Side-chain replacements in an antibody Fv designed against TabA

The target is the toxin-antitoxin biofilm protein TabA from Lentisphaerota, possibly one domain of it: MILDSLKNWRLYAEAHPLFQPAFDFLLTQPLATLELGRIDLRGDDLYALVQEPVGRPPASAKLEVHRRYIDLQMVVSGDEQMGWSPLSGLGHDLGFDEAKDCGFYSDAPLAWFPVRPGCFAIFYPEDAHAPCCGQGVCRKIVLKIKA

The starting Fv, with its heavy chain (HC) and light chain (LC) each numbered sequentially: VH: EVQLVESGGGLVQPGGSLRLSCAASGFKFRKSLMNWVRQAPGKGLEWVGEINNVNGEITTHYAESVKGRFTISRDDSKNSLYLQMNSLKTEDTAVYYCARQPFYSFTPSGFTLQENPWGQGTTVTVSS VL: DIVMTQTPLSLSVTPGQPASISCKSSQSFSPRFPNRLPNWVLQKPGQSPQRLIYEASKRDSGVPDRFSGSGSGTDFTLKISRVEAEDVGVYYCMQYRQLPTFGQGTKLEIK

The two are predicted to dock like this:
């Protein structure tokens, strides 16, 4: 997994062929005022989700995994904490939904970290994560990048 | 249509100062990574530096040959890029161009790397 | 910094004949990241530079199909299948994978 400020985007742009267009979206779009919902950047290969979730307690969050997508999650405003664990260390599988490309684990996250406005986290399929933790409404962009 | 127009060149003595301007139109300047590039007489192209606005934070980078002497700035309300040149040397004699860094734009058929035309340039001559 | 080295530095060509310009980089470029691959830029006499080729092999808008780019790793080539009088100028390879750098330029002249 990766956690950094958007100003350091060049360090990661060669980690995946679709990361450059993903970062270009974040660098060029009016993130604070985009309409909520899905924006197709390259069909199902690359799309953005504009979200304003209400934060949840860390204890209520389950680790989630995706098999077909990398998540690039950027916080635009508000507070968010995210939980993380490597997938290989998890033991309490709650099942995987192939249609939604989403599975859950009830294991406790190995680490918790804040993601401040202007910062992003990248979660690969091997990274289980528990997003949207904290208080109040958080505005964020989730880029789904085909793995 | 993207347009870039440089101005402010002229004759200056070694050790002097000069400020170049670049007027931009036809694109969202505030969201663009901008470059200065120069060309000495009879020589090739040389990158001078860049400036970007990353989510409200300005970042700059410079070629070693100009670091500490040149400063790039921008005024997003005027769609203008500036190059402040101090402690000028004869080897700074060149035509100076501004240019926009390429970026991907999104269409229903995928992404395309945007064209980035260059300005016409402004001439700086540093001689005694 | 990534150093771009062009050969030849000067090229004199009879109209209608092919031309080839080589560019070698000090670091390898991966085809997995096509947006990082070198560009080719032409500066015609008395004009500003203009991009011809991006992503090593893709022609920019309005560039004639007699221009082609190729290469991988550290070795890149610009070819002109049939040189015309309007092709006169200085050709540069360049990269912006890191901070931008240009080759020395290749001056193309007509015999």
């Amino acid at each position: 997994m990766i956690l950094d400020s958007l100003k350091n985007w060049r360090l990661y742009a060669e980690a995946h062929p679709l990361f450059q267009p993903a970062f270009d979206f974040l660098l060029t779009q009016p993130l604070a005022t985009l309409e909520l919902g899905r924006i197709d950047l390259r069909g199902d290969d690359l799309y953005a989700l504009v979200q304003e979730p209400v934060g949840r307690p860390p204890a209520s969050a389950k680790l989630e995994v995706h098999r077909r997508y990398i998540d690039l999650q950027m916080v635009v405003s508000g507070d968010e904490q995210m939980g993380w664990s490597p997938l290989s260390g998890l033991g309490h599988d709650l099942g995987f939904d192939e249609a939604k490309d989403c599975g859950f684990y009830s294991d406790a996250p190995l680490a918790w970290f804040p993601v401040r406005p202007g910062c992003f986290a990248i979660f690969y399929p091997e990274d289980a994560h528990a997003p949207c933790c904290g208080q109040g409404v958080c505005r964020k962009i989730v880029l789904k990048i085909k793995a | 249509e993207v347009q870039l127009v440089e101005s402010g060149g002229g004759l200056v003595q070694p050790g002097g100062s000069l400020r170049l301007s670049c007027a931009a139109s036809g694109f969202k300047f505030r969201k663009s990574l901008m470059n200065w590039v120069r060309q000495a007489p009879g020589k090739g192209l040389e990158w001078v530096g860049e400036i970007n606005n990353v989510n409200g934070e300005i970042t700059t980078h410079y070629a070693e040959s100009v670091k500490g002497r040149f400063t790039i700035s921008r005024d997003d309300s005027k769609n203008s890029l500036y190059l402040q040149m101090n402690s000028l040397k004869t080897e700074d004699t060149a035509v100076y161009y501004c240019a926009r860094q390429p970026f991907y734009s999104f269409t229903p058929s995928g992404f395309t790397l945007q064209e980035n035309p260059w300005g016409q340039g402004t001439t700086v001559t540093v001689s005694s | 910094d990534i150093v771009m080295t062009q050969t030849p530095l000067s090229l004199s060509v009879t109209p209608g004949q092919p031309a080839s310009i080589s560019c070698k980089s000090s670091q390898s470029f991966s085809p997995r990241f096509p947006n990082r691959l070198p560009n080719w830029v032409l500066q015609k006499p008395g004009q500003s530079p203009q991009r011809l080729i991006y992503e090593a092999s893709k022609r920019d808008s309005g560039v004639p199909d007699r221009f082609s780019g190729s290469g991988s790793g550290t070795d890149f080539t610009l070819k002109i299948s049939r040189v015309e009088a309007e092709d006169v100028g200085v050709y540069y390879c360049m990269q912006y994978r890191q901070l931008p750098t240009f080759g020395q330029g290749t001056k193309l002249e007509i015999k």

All structures and outcomes described here are computed predictions, and none has been checked by measurement.

1. With tyrosine in place of HC Glu57 and lysine in place of HC Phe103, predicted binding is weaker than for the starting design. Glu57, in CDR-H2, forms a salt bridge with target Lys7, while Phe103, in CDR-H3, only grazes target Asp24 and Thr28. The model cannot place this variant reliably, so its contacts are unknown. Losing the charge pair is a plausible cost, but the two replacements cannot be judged separately.

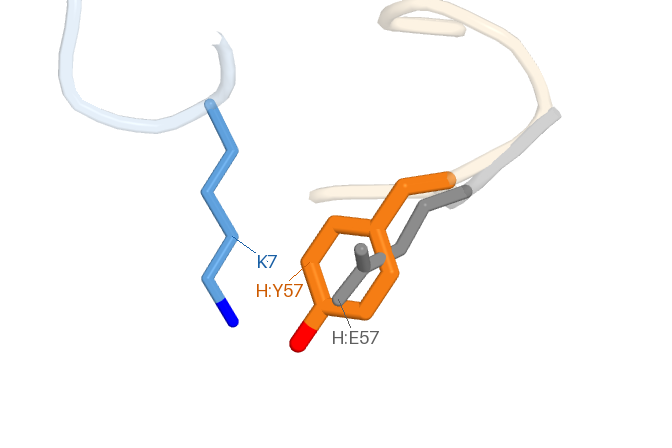
Tyrosine in place of HC Glu57 near target Lys7, overlaid on the earlier pose, with the old side chain gray, the new one orange and the target residue blue. The close-ups each come from a single predicted structure, whose polar contacts are dashed; the text counts only contacts that most of the models share.

2. Isoleucine in place of HC Asn55, together with proline in place of LC Phe33, comes out behind the start in the prediction. Asn55, in CDR-H2, lies just within reach of target Leu6, Met74 and Gly118, and Phe33, in CDR-L1, rests against target Glu14, His16 and Pro17. No trustworthy complex emerges for the variant. Proline removes the aromatic ring and restricts the loop's backbone, which could explain the result, although the isoleucine may contribute too.

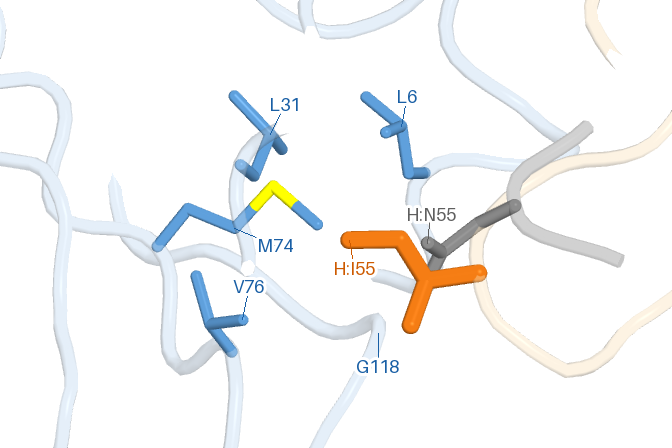
Isoleucine in place of HC Asn55, with target Leu6, Leu31, Met74, Val76 and Gly118.

3. This design has glutamate in place of HC Phe106 and tyrosine in place of LC Phe33, and it is predicted to bind worse than the start. Phe106, in CDR-H3, covers a hydrophobic patch made of target Pro21, Phe25 and Leu41. A carboxylate there would probably have to shed water with little in return. The tyrosine adds a hydroxyl to the ring beside target Pro17, but the variant's placement is too uncertain to show what either side chain does.

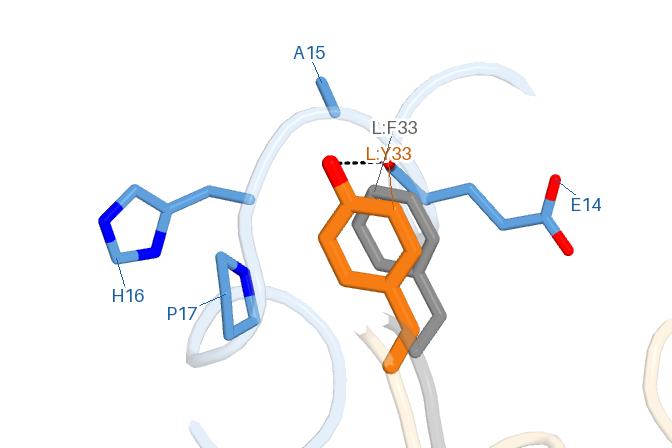
Tyrosine in place of LC Phe33, beside target Glu14, Ala15, His16 and Pro17.

4. When the only change is tyrosine in place of HC Phe106, the modelled interaction gets weaker. A single added hydroxyl is enough to leave the model unsure where the Fv sits. The likely reading is that the patch around target Pro21, Phe25 and Leu41 has little room for a polar tip, or no partner for it. The start remains the best design so far.

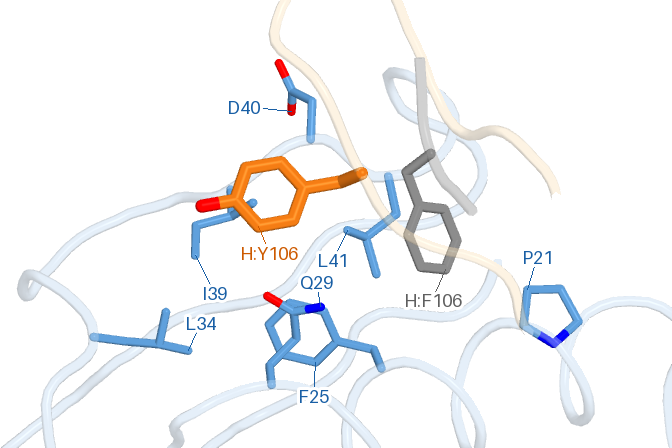
Tyrosine in place of HC Phe106, among target residues including Pro21, Phe25 and Leu41.

5. Histidine in place of HC Lys31 comes out ahead of the start in the prediction. In CDR-H1, the lysine leans only on target Thr28, whereas the histidine reaches both Thr28 and Pro30. A compact, flat ring may suit that surface better than a flexible charged chain. Contacts also firm up elsewhere: HC Asn55 with target Met74, HC Thr59 with target Lys7, and HC Phe103 with target Asp24. His31 is carried forward.

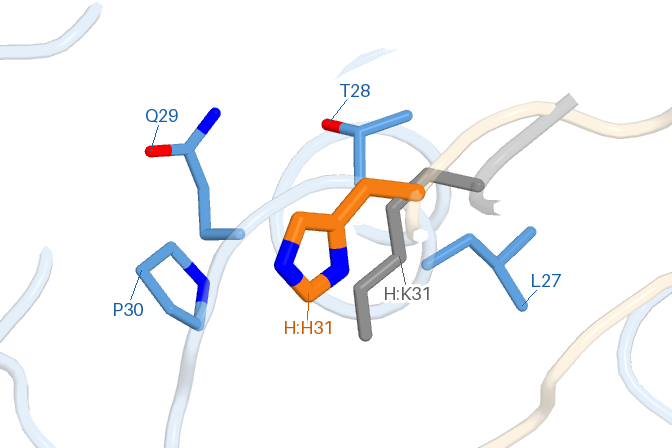
Histidine in place of HC Lys31, with target Leu27, Thr28, Gln29 and Pro30.

6. With glutamine in place of HC Leu33 and phenylalanine in place of HC Tyr104, predicted binding is much weaker than for the best design so far. Leu33, in CDR-H1, just brushes target Arg10. Tyr104, in CDR-H3, lies across target Gln20, Pro21 and Asp24, and also makes a backbone hydrogen bond to Asp24. Phenylalanine keeps the ring and drops the hydroxyl, while glutamine makes a hydrophobic position polar. Without a dependable model of the complex, either or both could be responsible.

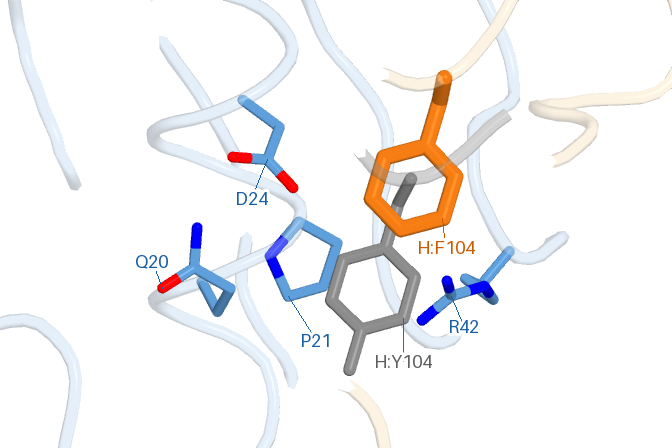
Phenylalanine in place of HC Tyr104, with target Gln20, Pro21, Asp24 and Arg42.

7. Lysine in place of LC Asn35 and threonine in place of LC Arg36 go into CDR-L1 together, and the modelled interaction gets much stronger. Beforehand, both residues touch target Gln20, and Arg36, which pairs with target Glu14 in the starting model, forms a salt bridge with target Asp24. Afterwards, Lys35 keeps the Gln20 contact and takes over that bridge, while Thr36 only skims Glu14 and Gln20. HC Phe103 gains contact with target Trp9 and LC Arg32 with target Pro17, though LC Phe33 loses target His16. Position 35 may be a better place from which to offer Asp24 a positive charge, but the gain belongs to the pair. Both replacements are kept.

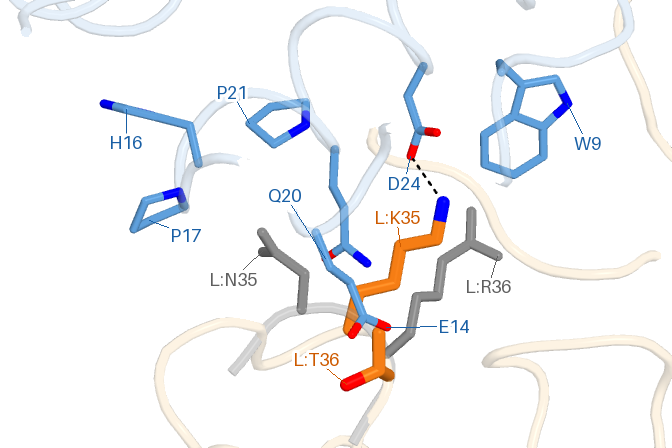
Lysine in place of LC Asn35 and threonine in place of LC Arg36, with target residues including Glu14, Gln20 and Asp24.

8. A design with leucine in place of HC Phe103 and glutamate in place of HC Phe111, both in CDR-H3, is predicted to bind worse than the best design so far. Leucine preserves the contacts with target Asp24, Leu27 and Thr28 but no longer reaches Trp9. Glu111 exchanges the ring's packing against target Pro21 and Arg42 for a salbridge-forming charge opposite Arg42. That new salt bridge apparently does not make up for removing two aromatic rings, and neither replacement is kept.

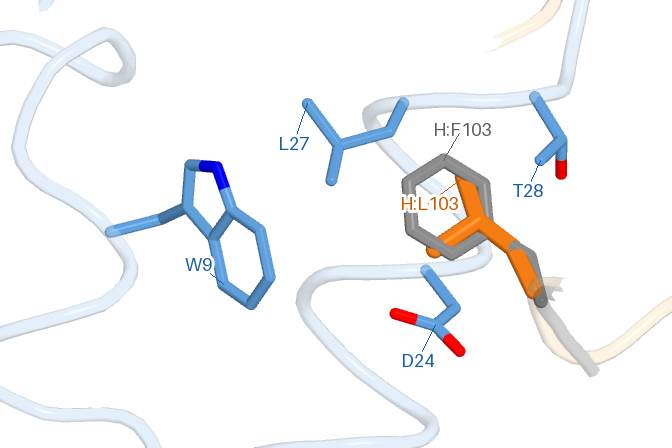
Leucine in place of HC Phe103, with target Trp9, Asp24, Leu27 and Thr28.

9. With aspartate in place of HC Lys28 and arginine in place of HC Phe111, predicted binding is stronger. The direct contacts do little to explain it. In CDR-H1, Lys28 has no consistent contact and Asp28 only grazes target Thr28, while Arg111 gives up the contacts with target Pro21 and Arg42. The gains appear elsewhere: HC His31 adds target Gln29, and HC Asn55 settles against target Gly118 and hydrogen bonds to the backbone of target Val76. The pair may shift how the heavy chain sits. This becomes the best design so far.

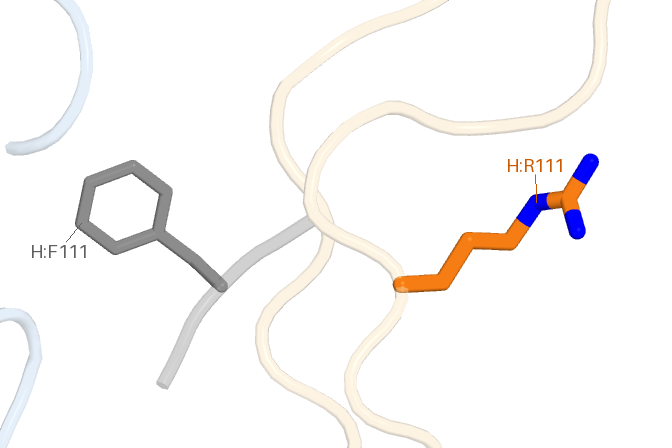
Arginine in place of HC Phe111, with the earlier binder overlaid on the new pose and no target residue near enough to draw.

10. Glycine in place of HC Asp28 comes out far behind in the prediction. The only contact lost is the faint one with target Thr28, which seems too little for so large an effect. Glycine may loosen CDR-H1, the loop that presents His31, or the negative charge may matter at a distance. Asp28 stays.

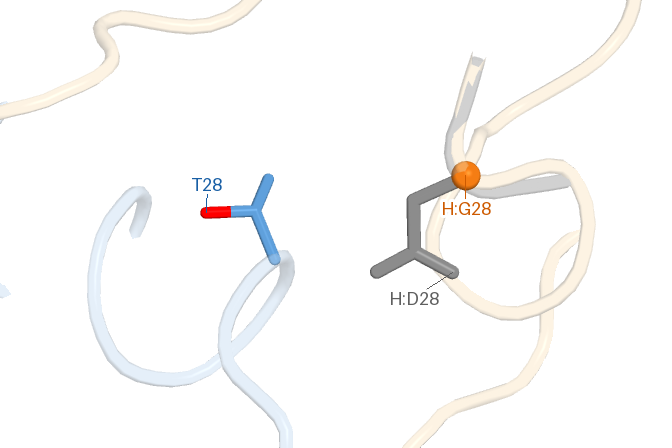
Glycine in place of HC Asp28, near target Thr28.

11. With threonine in place of HC Leu33, the modelled interaction gets much weaker. The light touch on target Arg10 disappears, HC Val54 loses target Lys7, and HC Phe103 loses target Trp9 and Leu27. LC Lys35 picks up contact with target Gln20, evidently too little to compensate. Leucine probably supports the neighbouring loops in a way that a more polar residue does not, which would also fit the glutamine in design 6.

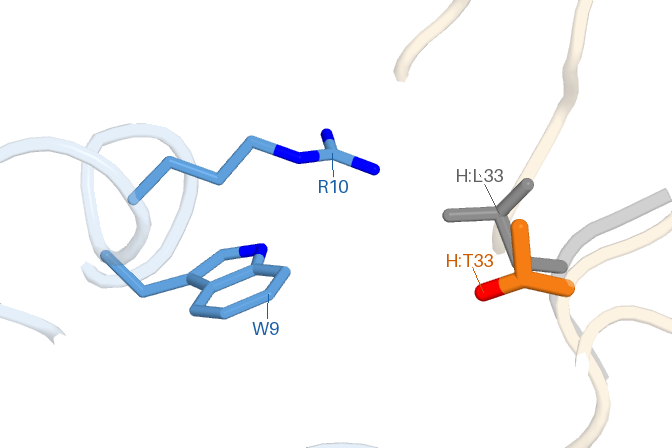
Threonine in place of HC Leu33, with target Trp9 and Arg10.

12. This design carries arginine in place of both HC Glu50 and HC Tyr104, and it is predicted to bind far worse than the best design so far. Glu50, in CDR-H2, forms a salt bridge with target Arg10, so reversing its charge would be expected to turn attraction into repulsion. Arg104 also removes the ring lying over target Gln20, Pro21 and Asp24. The model finds no convincing arrangement, and each replacement's share is unknown.

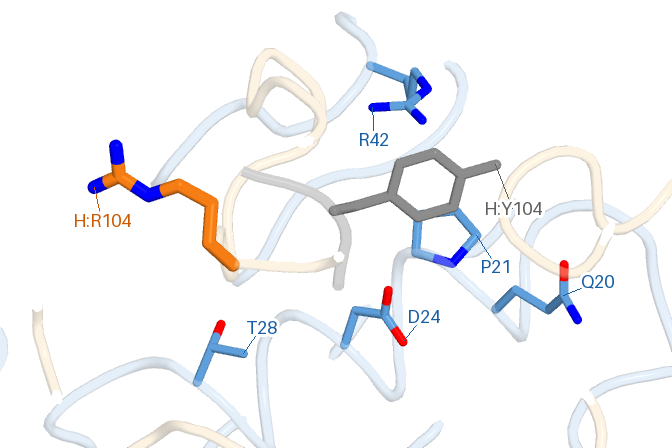
Arginine in place of HC Tyr104, overlaid on the earlier pose, with target Gln20, Pro21, Asp24, Thr28 and Arg42.

13. Isoleucine in place of HC Val54, combined with glutamine in place of HC Tyr104, comes out behind in the prediction. In CDR-H2, isoleucine meets the same target residues as valine: Leu6, Lys7 and Leu27. Gln104 retains target Pro21, Asp24 and the backbone hydrogen bond, loses Gln20, and adds a hydrogen bond to target Arg42. LC Thr36 also gains contact with target Glu14. The missing ring is the more visible suspect, though the extra bulk at position 54 cannot be ruled out.

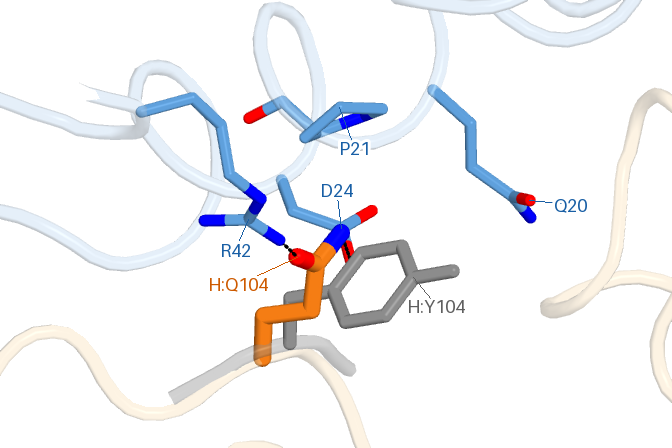
Glutamine in place of HC Tyr104, with target Gln20, Pro21, Asp24 and Arg42.

14. With leucine in place of HC Tyr104 as the sole replacement, predicted binding is much weaker than for the best design so far. Leucine keeps target Pro21, Asp24 and the backbone hydrogen bond but loses Gln20, while LC Phe33 regains target His16. Hydrophobicity alone seems insufficient here, and tyrosine's reach, flat face and polar tip may all count. The hydrogen bond to target Arg42 might be why the glutamine design suffers less, although that design has a second change.

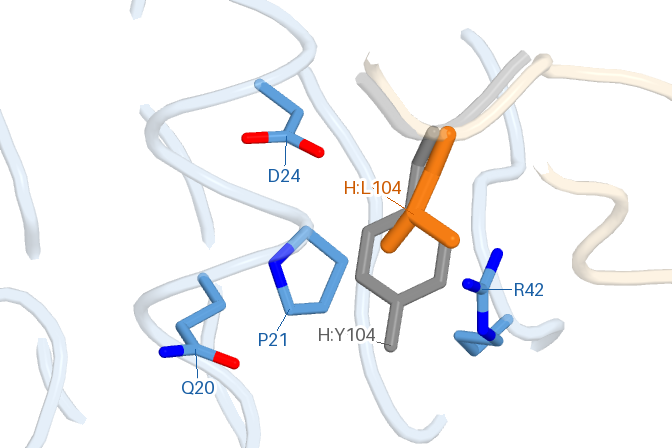
Leucine in place of HC Tyr104, with target Gln20, Pro21, Asp24 and Arg42.

15. Glutamine in place of HC Glu50 and leucine in place of LC Arg32 give a design that is predicted to bind far worse. Glutamine is close to glutamate in shape but lacks the charge for the salt bridge with target Arg10. Arg32, in CDR-L1, rests on target Pro17, and the variant's position is too uncertain to tell whether leucine does the same. Along with design 12, this suggests that the acid at position 50 matters, though neither design isolates it.

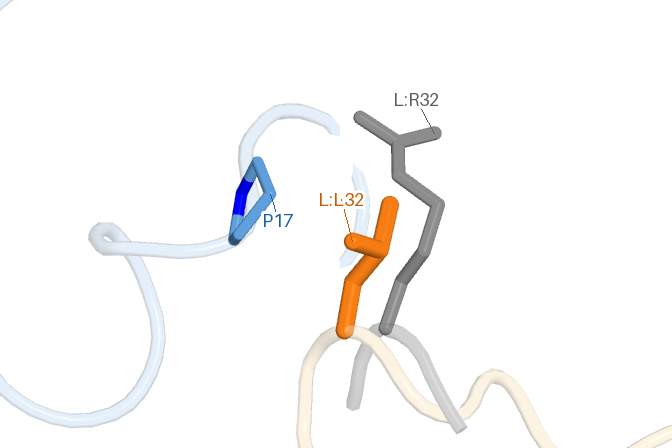
Leucine in place of LC Arg32, overlaid on the earlier pose, near target Pro17.

The best design overall is design 9, which comes out far ahead of the start in the prediction and has a confidently modelled interface. It differs from the start by HC Asp28, His31 and Arg111, and LC Lys35 and Thr36.

Its sequence is: VH: EVQLVESGGGLVQPGGSLRLSCAASGFDFRHSLMNWVRQAPGKGLEWVGEINNVNGEITTHYAESVKGRFTISRDDSKNSLYLQMNSLKTEDTAVYYCARQPFYSFTPSGRTLQENPWGQGTTVTVSS VL: DIVMTQTPLSLSVTPGQPASISCKSSQSFSPRFPKTLPNWVLQKPGQSPQRLIYEASKRDSGVPDRFSGSGSGTDFTLKISRVEAEDVGVYYCMQYRQLPTFGQGTKLEIK

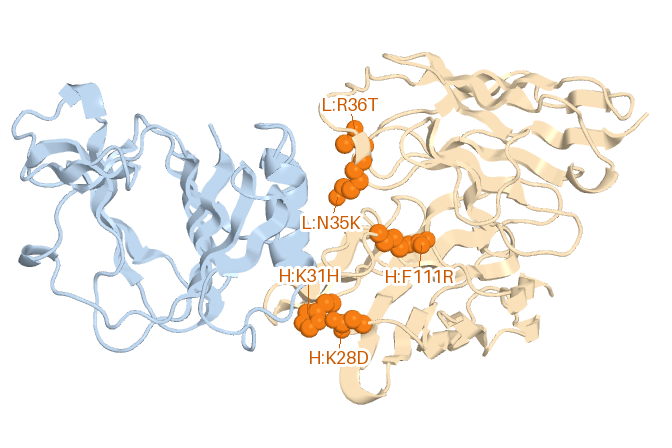
The whole final complex, with the target pale blue, the binder pale orange and the side chains that differ from the start as orange spheres.

Against this target, the predictions favor an aromatic centre in CDR-H3. HC Phe103 sits against target Trp9, Asp24, Leu27 and Thr28, HC Tyr104 across target Gln20, Pro21 and Asp24, and HC Phe106 on the hydrophobic patch around target Pro21, Phe25 and Leu41. Around it they favor complementary charges: acids at HC 50 and 57 for target Arg10 and Lys7, lysine at LC 35 for target Asp24 (with threonine at LC 36), and arginine at LC 97 for target Glu14.

Further packing in the favored model comes from histidine at HC 31 along target Thr28 to Pro30, a small hydrophobic valine at HC 54, and LC Arg32 and Phe33 around target Pro17, while asparagine at HC 55 hydrogen bonds to the target backbone.

The clearest things to avoid, each modelled alone, are tyrosine at HC 106, leucine at HC 104, glycine at HC 28 and threonine at HC 33. The last two show that a residue with almost no target contact can still matter greatly to predicted binding. Removing either CDR-H2 acid also looks unfavorable, though that evidence comes only from paired replacements.